The target is UPF0237 protein ENN33_10635 from Ignavibacteria, possibly just one domain of it. The site is a patch of strands and loops where exposed hydrophobic side chains lie among charged ones.

Target sequence: MEKFPADDSTPASNELAEGRVIITSFGLNEPGIVAAITKSLSEAKCDIQDISQKLMEEFFTMIMIVDITNSPKDFKELQQELKEVAEKLNIKIYLQHEDVFRMMHRL

Starting binder, a nanobody: QVQLVESGGGLVQAGGSLRLSCAASGFTEPHKVEAWYRQAPGKEREWVAAIQTWNGYTKYADSVKGRFTISRDNAKNTVYLQMNSLKPEDTAVYYCYVFTLREYWGQGTQVTVSA

Every structure and binding effect here comes from evaluating computer-built interfaces, not from measurement. Numbering runs sequentially along each chain rather than by an antibody scheme. Residues belong to the binder unless called the target's. Each design mutates the running best, initially the starting nanobody.

Q: What does Q52H/W54R/Y57K do in CDR2?

A: It is predicted to weaken binding greatly. Q52 hydrogen-bonds to the backbone at target L28 and N90, W54 lies against target F26, G27, I91 and K92, and Y57 hydrogen-bonds to target E30. The variant has no reliable pose, but trading aromatic rings for positive charges near target K92 plausibly costs packing and adds repulsion.

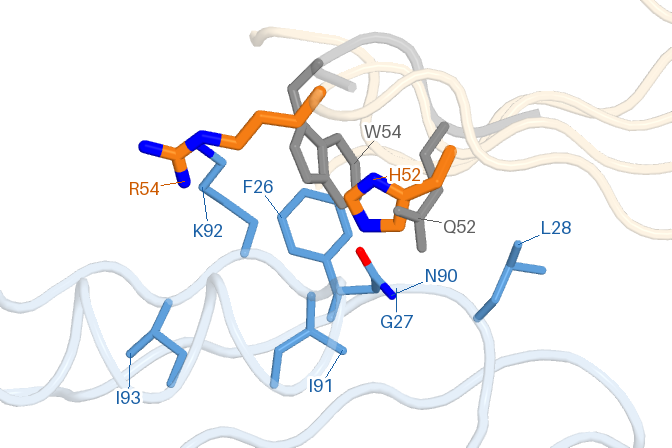
W54R and Q52H, overlaid on the earlier pose near target F26, L28, N90 and K92, with old side chains gray, new ones orange and target residues blue. These views use one predicted model apiece and draw its polar contacts as dashes; the text counts only contacts that most of the models share.

Q: How does K59V/L101S fare?

A: The pair is predicted to be very harmful, and its placement is uncertain. K59 in CDR2 forms a salt bridge with target E30 and a hydrogen bond to the backbone of target N29, neither possible for valine. L101 in CDR3 only grazes target T24 and T61. Either mutation could be responsible.

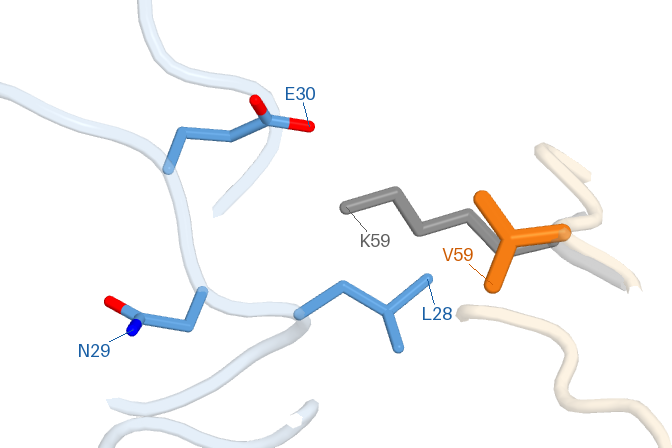
K59V, overlaid on the earlier pose beside target L28, N29 and E30.

Q: What about F99Q/L101F in CDR3?

A: This is predicted to weaken binding. F99 rests against target F59 and T61, a setting that probably suits polar glutamine less well. Without a dependable pose, the effect of the new ring at 101 is unknown.

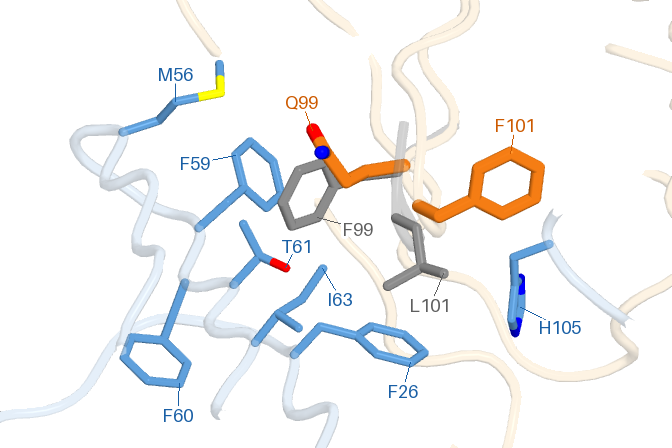
F99Q and L101F, overlaid on the earlier pose near target F26, F59, T61 and H105.

Q: What follows from H31D/F99M?

A: The pair is predicted to strengthen binding and becomes the running best. In CDR1, D31 keeps histidine's contacts, including the hydrogen bond to target Y94, and adds a salt bridge with target K92. Flexible M99 leaves target T61 and nestles against target F26, G27 and F59, while A35 also reaches target F59. Charge pairing and hydrophobic fit may both contribute.

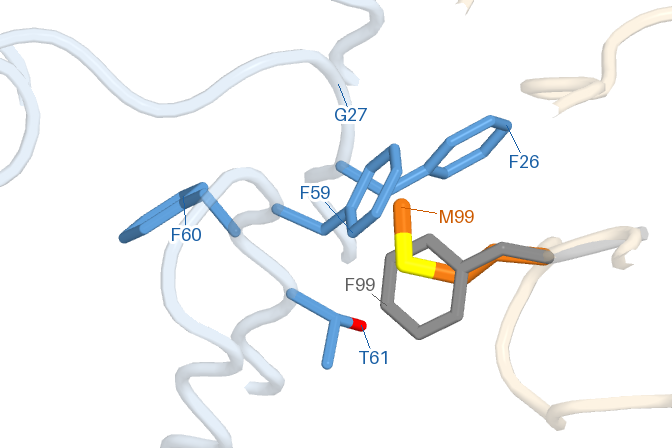
F99M among target F26, G27, F59 and T61.

Q: How does V33P/A35L/M99L compare?

A: It is predicted to be severely harmful, with no trustworthy pose. All three original residues touch target F59. Proline at 33 may distort CDR1, while a larger residue at 35 and a branched one at 99 may crowd that ring.

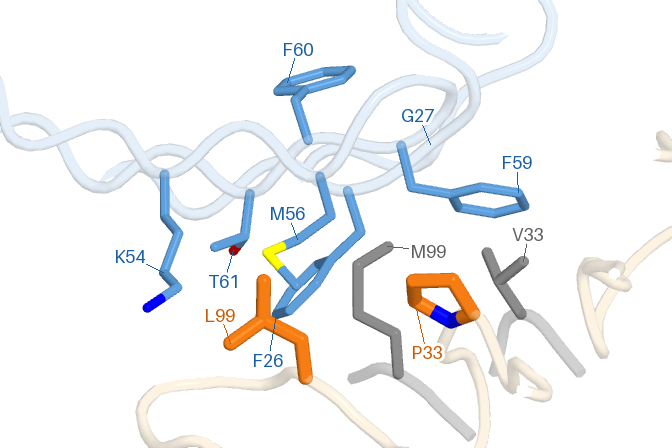
M99L and V33P near target F26, G27 and F59.

Q: What happens with D31H/V33I/M99F?

A: Binding is predicted to weaken. I33 adds contact with target F26, but H31 gives up the salt bridge to target K92. F99, A35, W47 and A50 are all left out of contact with target F59. The extra carbon at 33 apparently cannot offset undoing the earlier pair.

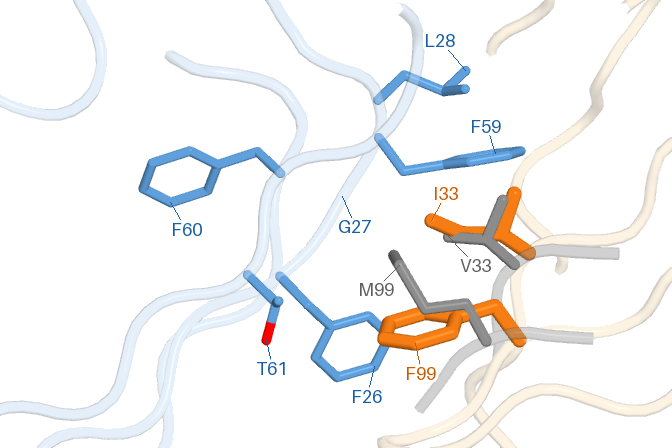
V33I and M99F beside target F26, G27, F59 and T61.

Q: What does A50F do in CDR2?

A: On its own it is predicted to strengthen binding, giving a new running best. Alanine touches target F59, whereas phenylalanine spans target L28 and F59, probably filling a hydrophobic gap. Nearby, framework Y37 gains a hydrogen bond to target E58, V33 shifts from target G27 to F26, and A35 and W47 leave target F59.

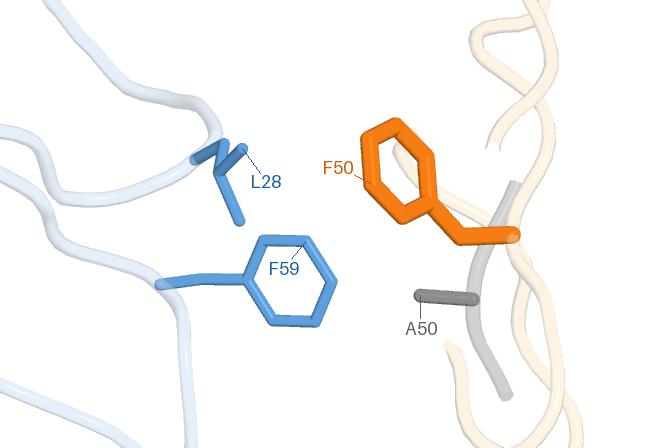
A50F with target L28 and F59.

Q: What is the effect of F50W/Y97M/T100R?

A: The combination is predicted to weaken binding sharply. W50 keeps the same partners, but M97 in CDR3 loses tyrosine's contacts with target E57 and F59, and Y37 loses its hydrogen bond to target E58. These losses may outweigh the gains at R100, which reaches target F26 and Y94 and makes a backbone hydrogen bond with target T61.

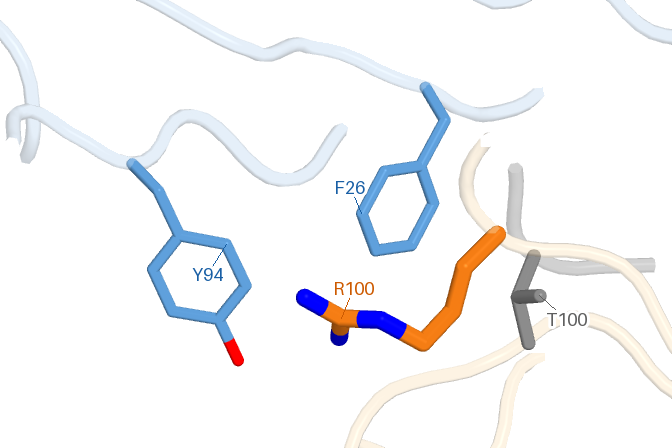
T100R beside target F26 and Y94.

Q: How does W54N/R102V turn out?

A: It is predicted to be highly harmful, and no clear pose emerges. R102 in CDR3 merely brushes target M56, whereas W54 covers target F26, I91 and K92. Losing that broad ring to a small polar side chain is the likelier cause.

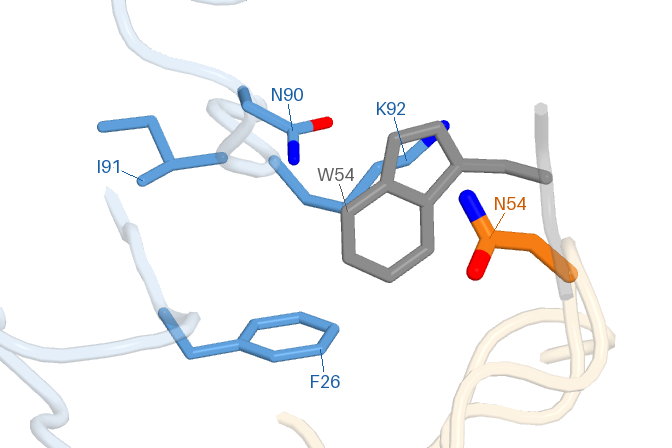
W54N near target F26, I91 and K92.

Q: What about V33D/M99I/R102I?

A: These mutations are predicted to weaken binding drastically, leaving the pose unresolved. V33 and M99 both lie against target F26 and F59. Aspartate would put a charge into that oily contact, and branched isoleucine may fit less well than methionine. Position 102 has little contact to lose.

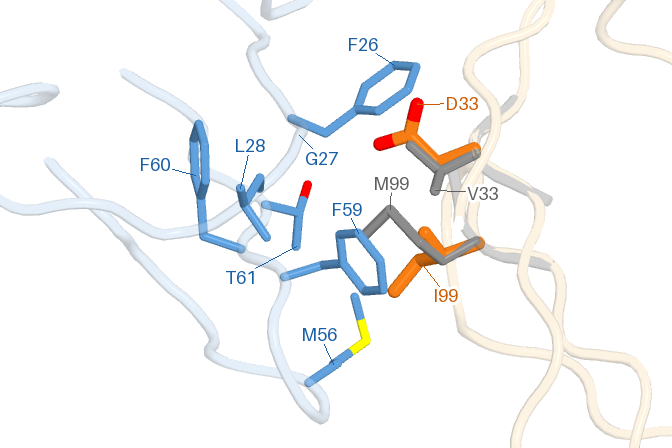
M99I and V33D, overlaid on the earlier pose near target F26, G27 and F59.

Q: What comes of D31I/V33I/F50A?

A: The design is predicted to weaken binding greatly. The pose shifts, and I31 has no lasting contact where aspartate bonded to target K92 and Y94. A50 keeps target L28 but loses F59, and I33 exchanges target F26 for G27. Removing a polar anchor and a gap-filling ring together probably explains the decline.

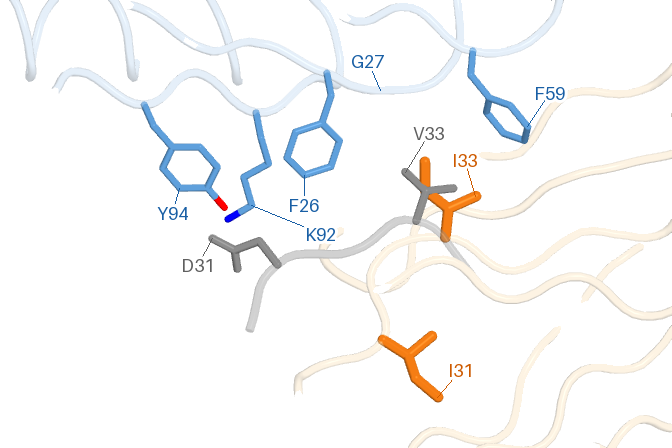
V33I and D31I near target F26, F59, K92 and Y94.

Q: How does D31P/Y97R/L101M perform?

A: It is predicted to be very harmful and cannot be placed with confidence. Proline cannot reproduce the bonds from D31 to target K92 and Y94, and arginine removes the ring lying against target E57 and F59. The part played by replacing L101, which touches target T24, is unclear.

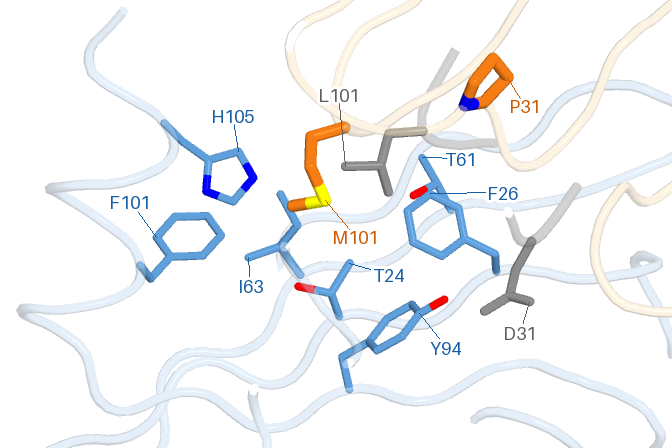
L101M and D31P near target T24, F26, Y94 and H105.

Q: What does E103S do in CDR3?

A: It is predicted to be harmless but brings no gain, so it is not kept. Serine removes a negative charge close to target E57 but gives up most contact with target M56, which M99 now touches. These effects may cancel.

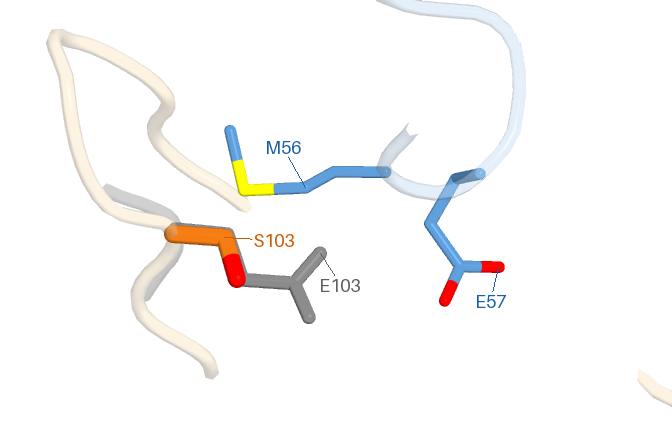
E103S beside target M56 and E57.

Q: What is the result of Y57L/L101F?

A: The pair is predicted to weaken binding. The new phenylalanine extends from target T24 to the target's I63, F101 and H105. However, L57 keeps little of tyrosine's contact with target N90, and Y37 loses its hydrogen bond to target E58. New contacts at the edge apparently fail to compensate.

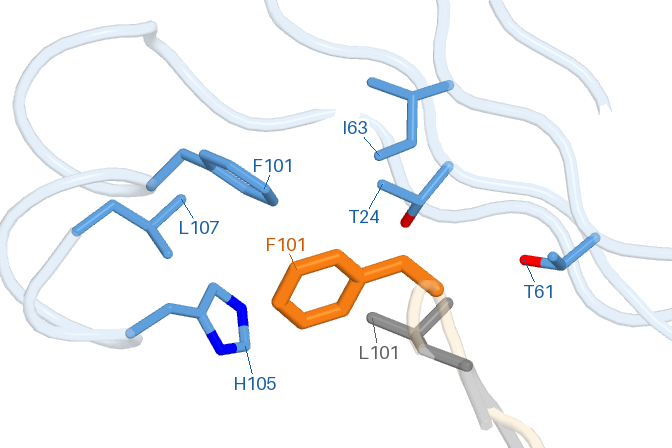
Binder L101F among the target's T24, I63, F101 and H105.

Q: What about R102M?

A: It is predicted to leave binding essentially unchanged, and the running best stays. Both side chains only skim target M56, suggesting that this charge matters little to the interface.

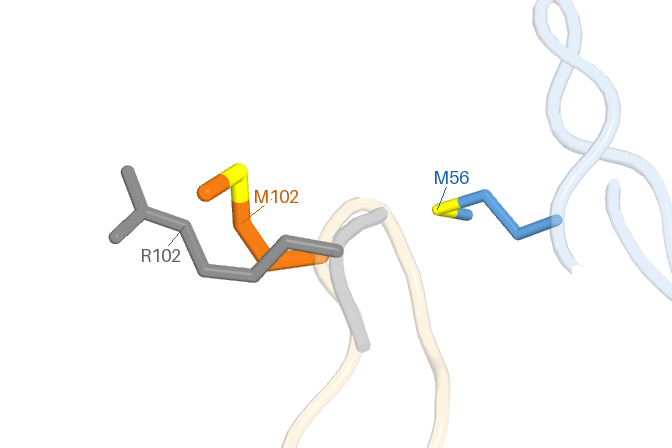
R102M near target M56.

Q: How does V33Y/T100Q/E103I compare?

A: It is predicted to be strongly harmful, with no convincing pose. Tyrosine may be too bulky for the place V33 occupies against target F26 and F59. T100 makes only faint contacts and E103 has proved replaceable, although glutamine and isoleucine could bring problems of their own.

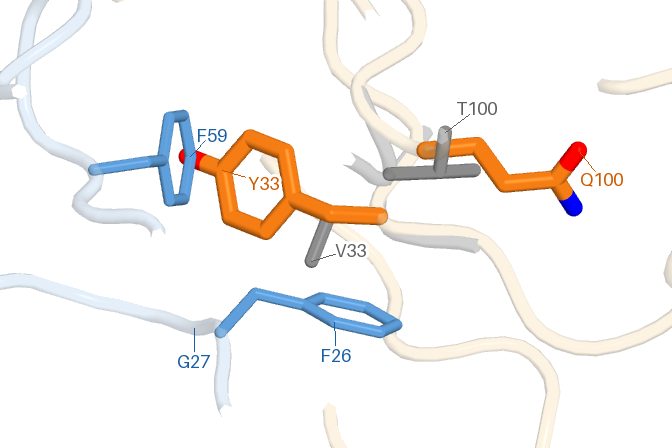
V33Y and T100Q, overlaid on the earlier pose near target F26, G27 and F59.

Q: What happens with V33I/T100S/E103S?

A: The trio is predicted to strengthen binding and becomes the running best. I33 adds target G27 to its contacts with target F26 and F59. S100 settles against target F26 and makes a backbone hydrogen bond with target T61, while S103 removes the like charge near target E57. A35 regains target F59 and L101 reaches target H105. E103S alone was neutral and V33I appeared in weaker designs, so the benefit may depend on the combination.

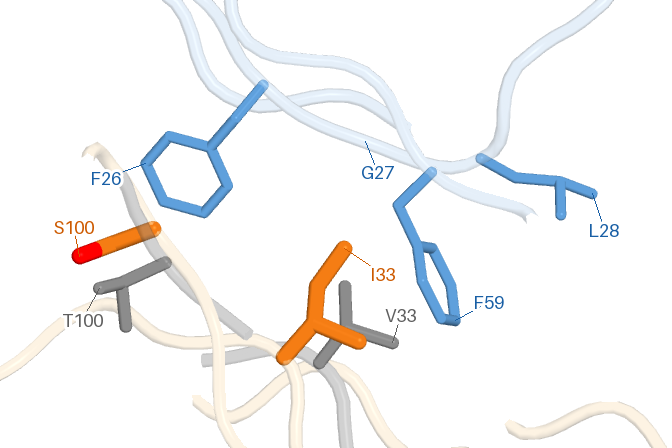
V33I and T100S near target F26, G27, L28 and F59.

Q: What does D31M/W54Q/M99P do?

A: It is predicted to weaken binding severely, and the pose is indeterminate. The mutations remove the charge paired with target K92, the ring covering target F26 and I91, and the methionine against target F26 and F59. Proline may also reshape CDR3.

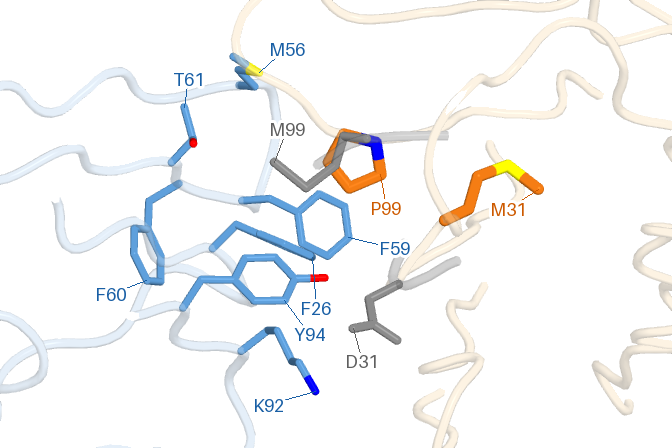
M99P and D31M, overlaid on the earlier pose near target F26, F59, K92 and Y94.

The best design overall carries H31D/V33I/A50F/F99M/T100S/E103S. It has a confidently modelled interface and is predicted to bind far better than the starting nanobody.

Final sequence: QVQLVESGGGLVQAGGSLRLSCAASGFTEPDKIEAWYRQAPGKEREWVAFIQTWNGYTKYADSVKGRFTISRDNAKNTVYLQMNSLKPEDTAVYYCYVMSLRSYWGQGTQVTVSA

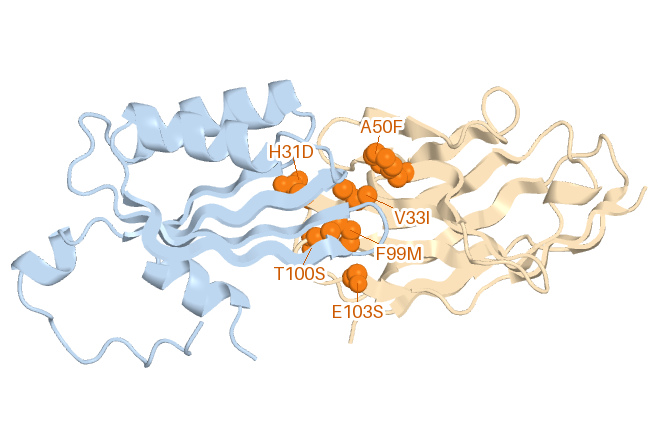
The whole final complex, with the target pale blue, the binder pale orange and side chains that differ from the start as orange spheres.

The predictions favor a fitted hydrophobic surface over target F26, L28 and F59: a medium aliphatic residue at 33, alanine at 35, flexible methionine at 99, and aromatic rings at 50, 54 and 97. Around it, they favor aspartate at 31 for target K92 and Y94, tyrosine at 37 for target E58, tyrosine at 57 for target N90, and serine at 100, with its backbone hydrogen bond to target T61. Positions 102 and 103 each tolerate an uncharged replacement.

Only A50F is shown to help by itself, so the other preferences are inferred from combinations. The predictions disfavor designs that replace W54 or Y97, remove the charge at 31, put charge or great bulk at 33, or introduce proline at these contacts. Extra contact at the edge does not appear to repay losses elsewhere in the interface.